Substitutions in a minibinder against a Dyella HAD domain-containing protein

How does a helical binder hold a surface made largely of small polar side chains and loop backbone, with only a modest aromatic patch? Polar groups give up water when they are covered, and generally need new partners in return. This is the problem posed by a site on a HAD domain-containing protein from an unclassified Dyella, here paired with a 92-residue minibinder. All structures and binding effects below are computed, and none is measured.

Target sequence: MTPKWPGLRGHPVLFCDVDGVLHHNQSGTFCWLPEFHSILDACPWLDVVLSTNWRTGSRAFLLQQLDMSRAETSHLAERVRDVTGPELSGRYKRHDEIVAFARSRGVHRFVALDDAPFPPTCEWVFRTNPDEGIGGDRCREALEFIQRLLAPA

Starting binder sequence: MSEAQRKAEEAVRKSLEKNPPEYLEEVLKILRELGKDLEKDGKTLEALDAALSKAMAGHQKLAREAKKLTDENLKVIQDGIFAMYAEYKKRL

Computed backbone of the complex, before any changes:
């Protein structure tokens, strides 16, 4: 029996996609995990909900893919609290999945990292280019975005 | 062959119809090996996760090497893999 997701605990939430954010497009390489880990280390007050098609995988599978099962990184595993769902449809389905989750679970302070379409008026998404994700300067920009919107006063 | 596997193979054949046939053969090999692993070892979540990891590693290799595959092609493959896994996960 794989442990259930621990659930929310009142911290600000990063809704994090995988494809086009943590690696190129649909590549599955996870080449930008060091960047992701650095963002979490820089924001110890931040929890993660995975907003990704990968959410079908078990918690253990997803933590392994995020390189959070090793002793050196296992402190980050407790930061990943849940996944969104169920899958919706429509032009802005990823946005709608996040809003539904936030509403149903009482999440009031959150941002998203995602390459999917969001309404142009959405101010809480850092929309990535799927070929760049959070690589290079995008990591610094994503961190600044997260801190600006969510960092404790 | 499970219903999710039949649907996944159908979707992949349609999605890759304009691609070189060797790419389709590689994808079908991934899906068929996954199907065998899920059927043989589908009694524990650990075993299902191991089968999923193997299939996703194959998908990752294909995404790296098969330059004509579009992002939509890769999504169809990934969706098929997860759908097959989910079908067995429900039985636990």

The starting binder meets the target through helices 3 and 4. On helix 3, binder L45, D49, L52 and M56 cover the region around target T2, W54, S58 and F61, while binder H59, Q60 and A63 follow the target loop from Q26 to T29. On helix 4, binder D71 and L74 touch target N25 and Q26, and binder F82, Y85 and K89 lie along the target stretch from W54 to S58. Each mutant is made from the best design so far and compared with it.

Mutant 1. L to T at position 45, in helix 3, is predicted to bind far worse. The leucine rests against target T2 and S58, and with threonine the binder has no reliable placement. A shorter, more polar side chain probably covers that spot poorly, and its β-branching is also less suited to a helix.

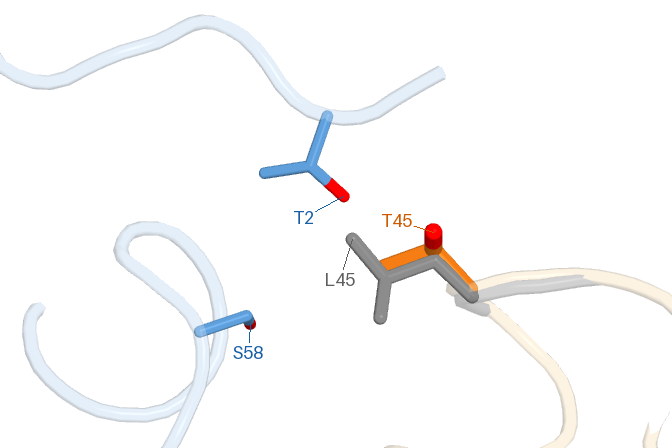
L to T at position 45 near target T2 and S58, overlaid on the earlier pose, with the old side chain gray, the new one orange and target residues blue. Only one of the repeated predictions is pictured each time, with dashes for its possible hydrogen bonds; the description keeps to bonds found in a majority of the models.

Mutant 2. With L to H at position 52 and Q to M at position 78, the modelled interface deteriorates sharply. Binder L52, in helix 3, lies against target F61, while Q78, in helix 4, only grazes target D19, Q26, N53 and W54. No dependable complex emerges. The pair adds polarity beside an aromatic ring and removes it beside a largely polar cluster, so either substitution could be responsible.

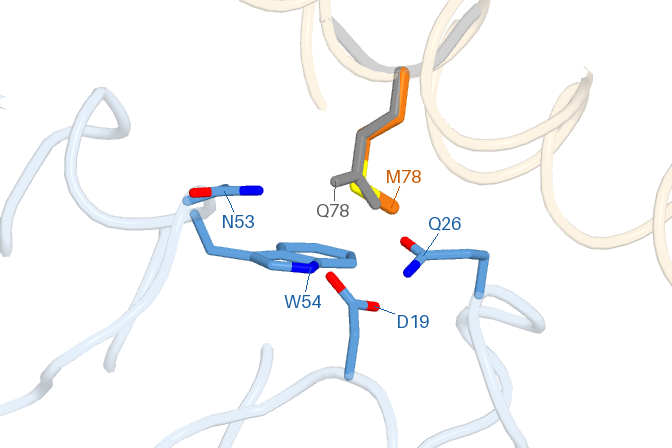
Q to M at position 78, overlaid on the earlier pose, with target D19, Q26, N53 and W54.

Mutant 3. D to N at position 49 plus L to I at position 74 gives a much poorer predicted binder. Binder D49 hydrogen-bonds to target S58 and touches F61, and binder L74 leans on target Q26. Both substitutions preserve size, yet the binding geometry becomes uncertain. The lost charge in helix 3 and the new β-branch in helix 4 are both plausible causes.

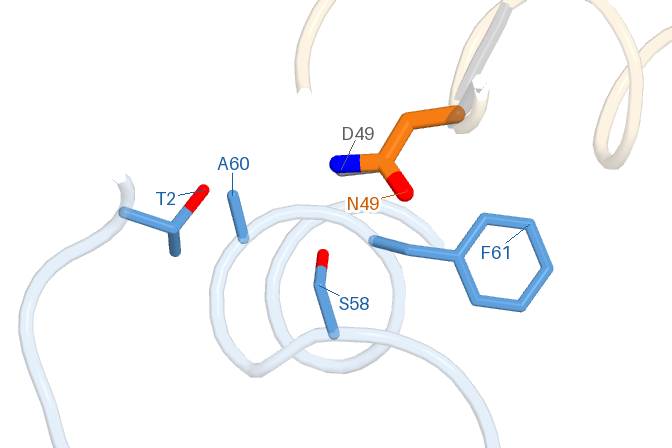
D to N at position 49, overlaid on the earlier pose, with target T2, S58, A60 and F61.

Mutant 4. Y to D at position 85 and A to H at position 86, both in helix 4, make the modelled interface deteriorate greatly. The tyrosine covers target T56 and G57 and hydrogen-bonds to the S58 backbone, while the alanine just brushes T56. The mutant cannot be placed with confidence. Aspartate lacks the ring's reach and histidine may crowd the loop, but their effects are not separated.

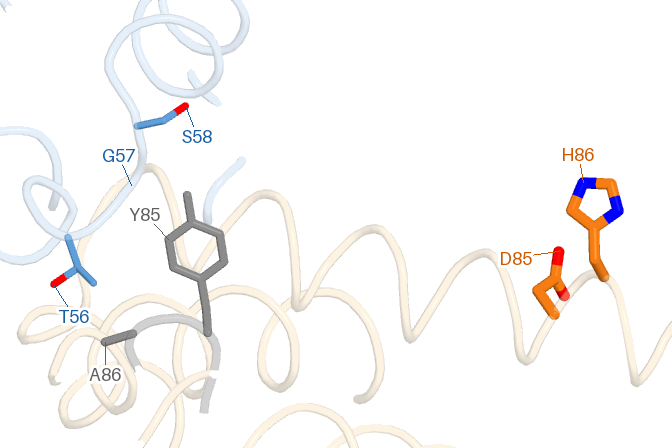
Y to D at position 85 and A to H at position 86, overlaid on the earlier pose, with target T56, G57 and S58.

Mutant 5. L to F at position 52, on its own, is predicted to bind much worse. The leucine's contact with target F61 gives way to a poorly defined complex. Since phenylalanine is also hydrophobic, the likely difficulty is shape, with a broad, rigid ring fitting less well than leucine.

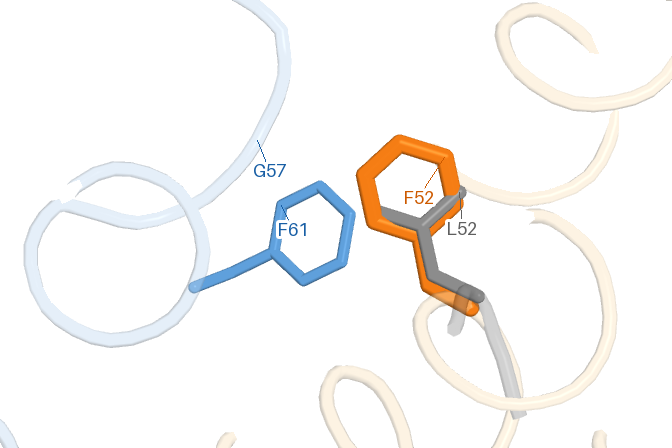
L to F at position 52, with target G57 and F61.

Mutant 6. D to F at position 49 yields a far poorer predicted binder. Phenylalanine cannot make the aspartate's hydrogen bond to target S58, and no convincing arrangement appears despite the nearby target F61 ring. This suggests that a small polar partner suits the position better than extra hydrophobic surface.

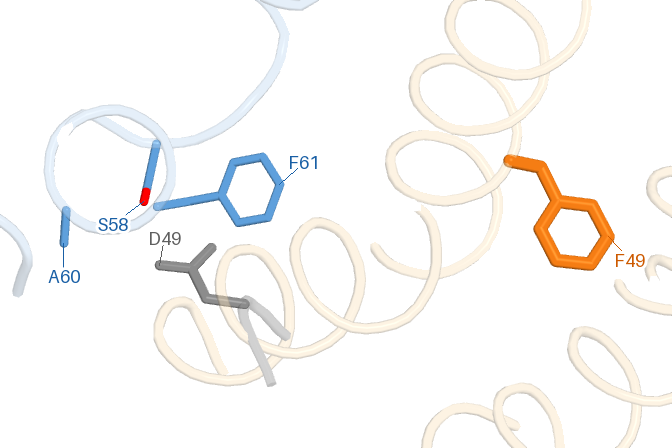
D to F at position 49, overlaid on the earlier pose, with target S58, A60 and F61.

Mutant 7. After H to Q at position 59 and Q to L at position 78, the modelled interface deteriorates severely. Binder H59, in helix 3, hydrogen-bonds to the backbone of target Q26, and the mutant has no trustworthy pose to compare. Glutamine may miss that bond, or leucine may sit badly near target D19 and N53. The starting binder remains the best design so far.

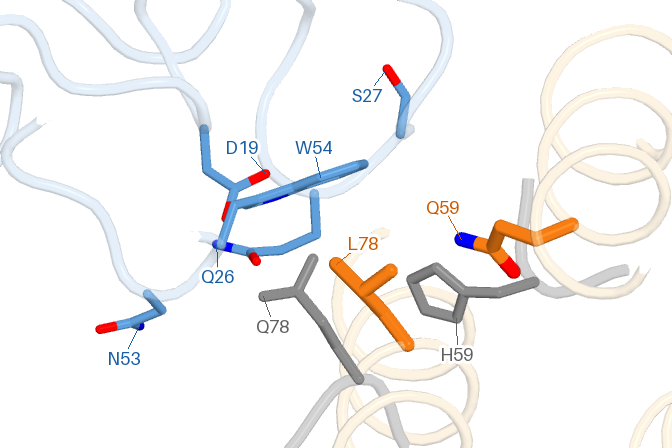
Q to L at position 78 and H to Q at position 59, with target D19, Q26, S27, N53 and W54.

Mutant 8. Q to N at position 60 with Q to K at position 78 is predicted to bind far better. Where Q78 makes only glancing contact, K78 forms a salt bridge with target D19 and hydrogen bonds to Q26 and N53. In helix 3, position 60 moves from target G28 and T29 to S27 and G28. Binder D71 also gains contact with target Q26, while binder H59 loses its backbone bond. The lysine's reach and positive charge are the likeliest explanation, although it is not tested alone. Both substitutions carry forward.

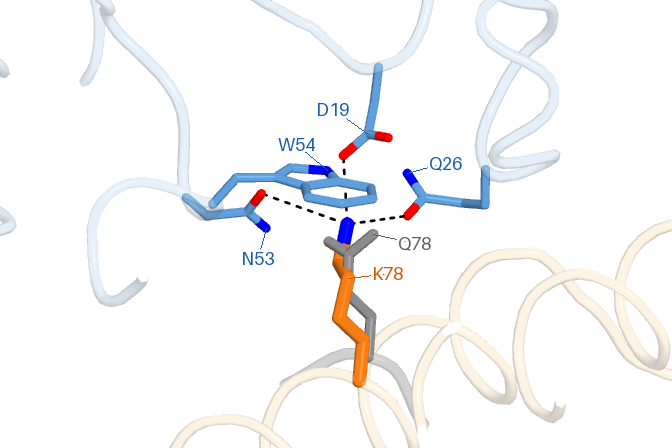
Q to K at position 78, with target D19, Q26, N53 and W54.

Mutant 9. H to G at position 59 together with Y to L at position 85 is a much poorer predicted binder. Glycine gives up the histidine's faint contact with target Q26, and leucine only skims target T56, losing G57 and the S58 backbone bond. The binder shifts, breaking the links from its K78 to target D19 and Q26, and from its D71 to Q26. The disruption thus extends beyond the substituted positions.

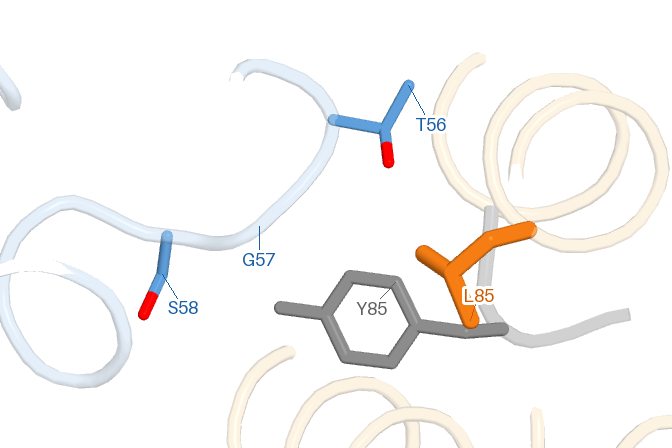
Y to L at position 85, with target T56, G57 and S58.

Mutant 10. Y to L at position 85, now alone, is predicted to bind far worse. Leucine again scarcely reaches target T56. Binder F82 trades target F61 for N53, and binder D71 leaves target Q26. Replacing the tyrosine is therefore enough for a large loss, probably because its flat ring covers the loop at target G57 while also bringing a hydrogen-bonding group to the backbone.

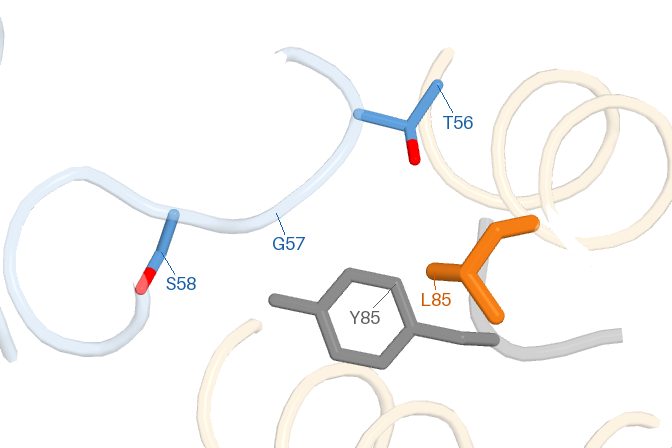
Y to L at position 85 beside target T56, G57 and S58.

Mutant 11. With F to V at position 82 and K to Q at position 89, both in helix 4, the modelled interface deteriorates greatly. Binder F82 spans target W54, T56 and F61, and binder K89 hydrogen-bonds to the T56 backbone. The mutant's placement is unresolved. Valine is probably too small to span the aromatic patch, though the shorter, neutral glutamine may contribute.

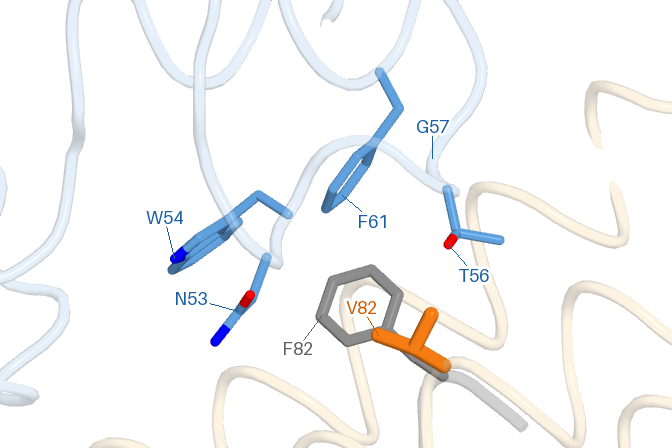
F to V at position 82, with target N53, W54, T56, G57 and F61.

Mutant 12. With L to F at position 31 and R to E at position 64, the modelled interface improves. Position 31, in helix 2, has no lasting target contact before or after. In helix 3, R64 brushes target S27 and T29, whereas E64 makes no persistent contact. Binder K75 newly settles against target Q26. These contacts do not clearly explain the gain, which may be indirect. Both substitutions join the best design so far.

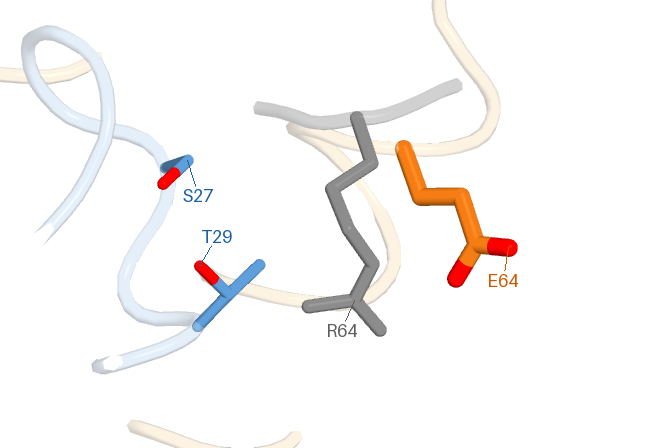
R to E at position 64, with target S27 and T29.

Mutant 13. D to S at position 49 and N to H at position 60 produce a far poorer predicted binder. In the best design so far, binder D49 bonds to target S58, and binder N60 sits against target G28 and hydrogen-bonds to its backbone. The mutant has no reliable pose. Serine may lack the necessary reach or charge, or histidine may fit the loop badly.

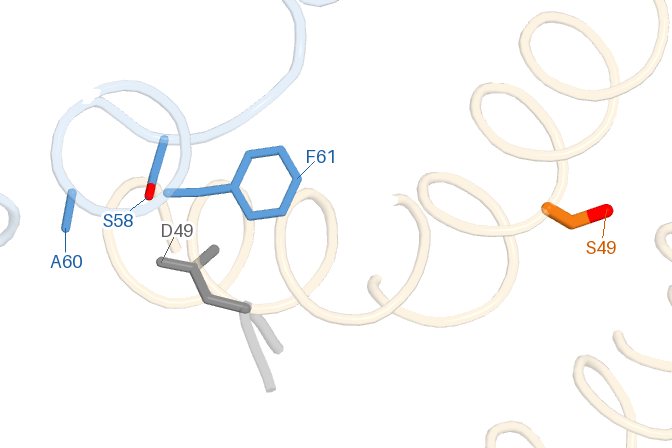
D to S at position 49, overlaid on the earlier pose, with target S58, A60 and F61.

Mutant 14. K to Y at position 75 combined with Y to L at position 85 is predicted to bind much worse. These helix 4 positions otherwise meet target Q26 and the T56 to S58 loop, respectively, and the new complex is too uncertain to interpret. Leucine at 85 is costly alone in mutant 10, so this says little about tyrosine at 75 except that it offers no rescue.

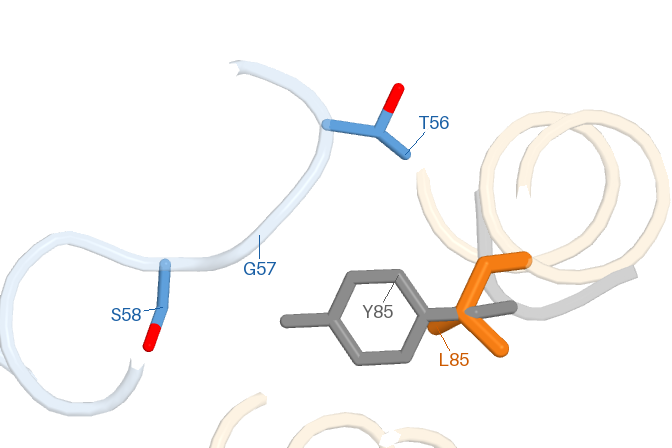
Y to L at position 85, shown against target T56, G57 and S58.

Mutant 15. L to A at position 45 makes the modelled interface deteriorate sharply. Leucine lies against target S58, whereas alanine merely grazes target T2, and binder K75 loses target Q26. Alanine suits helices well, so the simplest reading of both this and the threonine result is that the position needs leucine's nonpolar bulk.

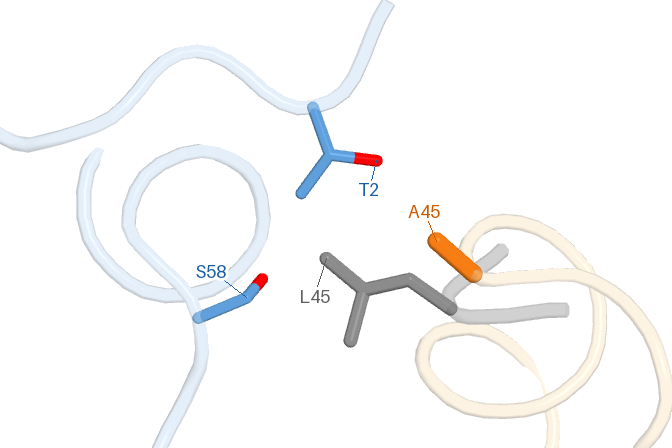
L to A at position 45, with target T2 and S58.

Mutant 16. K to L at position 75 plus K to P at position 89 is a much poorer predicted binder. The contact with target Q26 and the bond to the target T56 backbone both disappear. The binder moves, drawing its N60 away from target G28 and its Y85 off target G57. Proline cannot donate a hydrogen bond and may distort helix 4, but the leucine could share the blame.

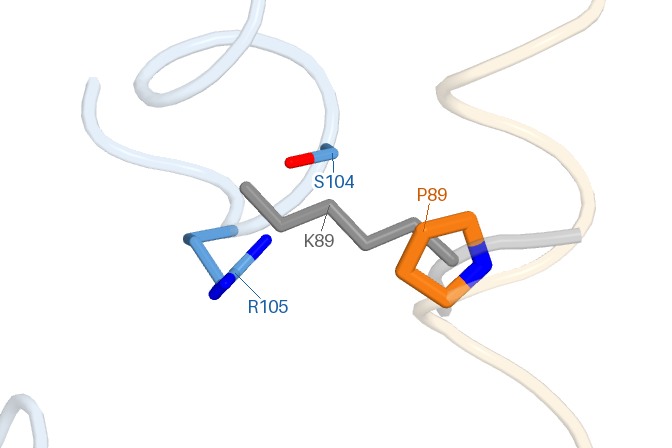
K to P at position 89, with the old binder overlaid on the new pose and target S104 and R105 drawn.

Mutant 17. N to R at position 60 is predicted to bind better. Arginine gives up the asparagine's hydrogen bond to the target G28 backbone but lies along both G28 and T29, and binder E64 now touches T29 too. The long, flexible side chain seems to cover enough of the loop to outweigh the lost bond. It might also pair with E64, one helical turn away. The substitution is kept.

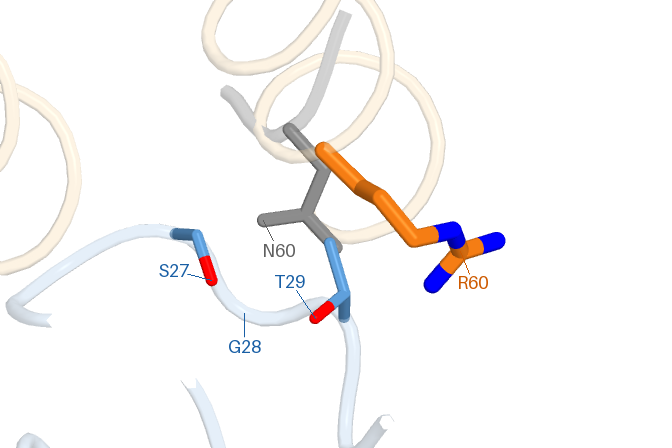
N to R at position 60, with target S27, G28 and T29.

Mutant 18. Following L to F at position 52 and R to Q at position 60, the modelled interface deteriorates. Binder F52 still meets target F61, while Q60 keeps target T29 but loses G28. Binder F82 leaves target T56 and F61 for N53, and a new hydrogen bond from binder D71 to target N25 does not compensate. The larger ring may displace F82, consistent with mutant 5, although losing the arginine may also matter.

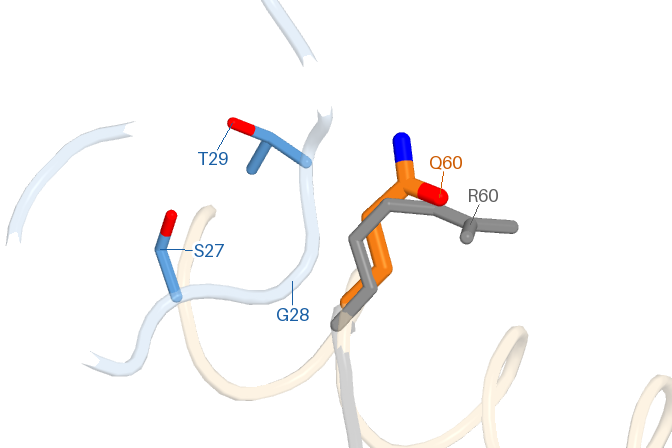
R to Q at position 60, with target S27, G28 and T29.

The best design overall is mutant 17, which has a confidently modelled interface and is predicted to bind far better than the start. It carries L to F at position 31, Q to R at position 60, R to E at position 64 and Q to K at position 78.

Final binder sequence: MSEAQRKAEEAVRKSLEKNPPEYLEEVLKIFRELGKDLEKDGKTLEALDAALSKAMAGHRKLAEEAKKLTDENLKVIKDGIFAMYAEYKKRL

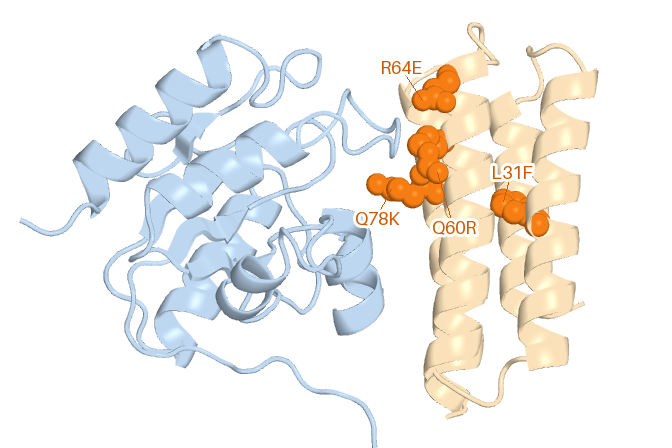
The whole final complex, with the target pale blue, the binder pale orange and side chains that differ from the start as orange spheres.

Against this target, the predictions favor closely fitted hydrophobic side chains flanked by polar groups that reach their partners. On binder helix 4, that means lysine at 78 for target D19, Q26 and N53, phenylalanine at 82 across target W54, T56 and F61, and tyrosine at 85 along the target T56 to S58 loop. Lysines at 75 and 89 add contacts with target Q26 and the T56 backbone. Of these positions, only 85 is tested by a lone substitution.

On helix 3, they favor leucines at 45 and 52, beside target S58 and F61, aspartate at 49 to bond with S58, and arginine at 60 over target G28 and T29. Phenylalanine at 31 in helix 2 and glutamate at 64 are supported only as a pair. The predictions argue against shortening binder L45, placing a ring at 49 or 52, or exchanging Y85 for leucine. With less certainty, since the evidence comes from paired substitutions, they also disfavor small neutral replacements at 49, nonpolar side chains at 78, a small residue at 82 and proline at 89.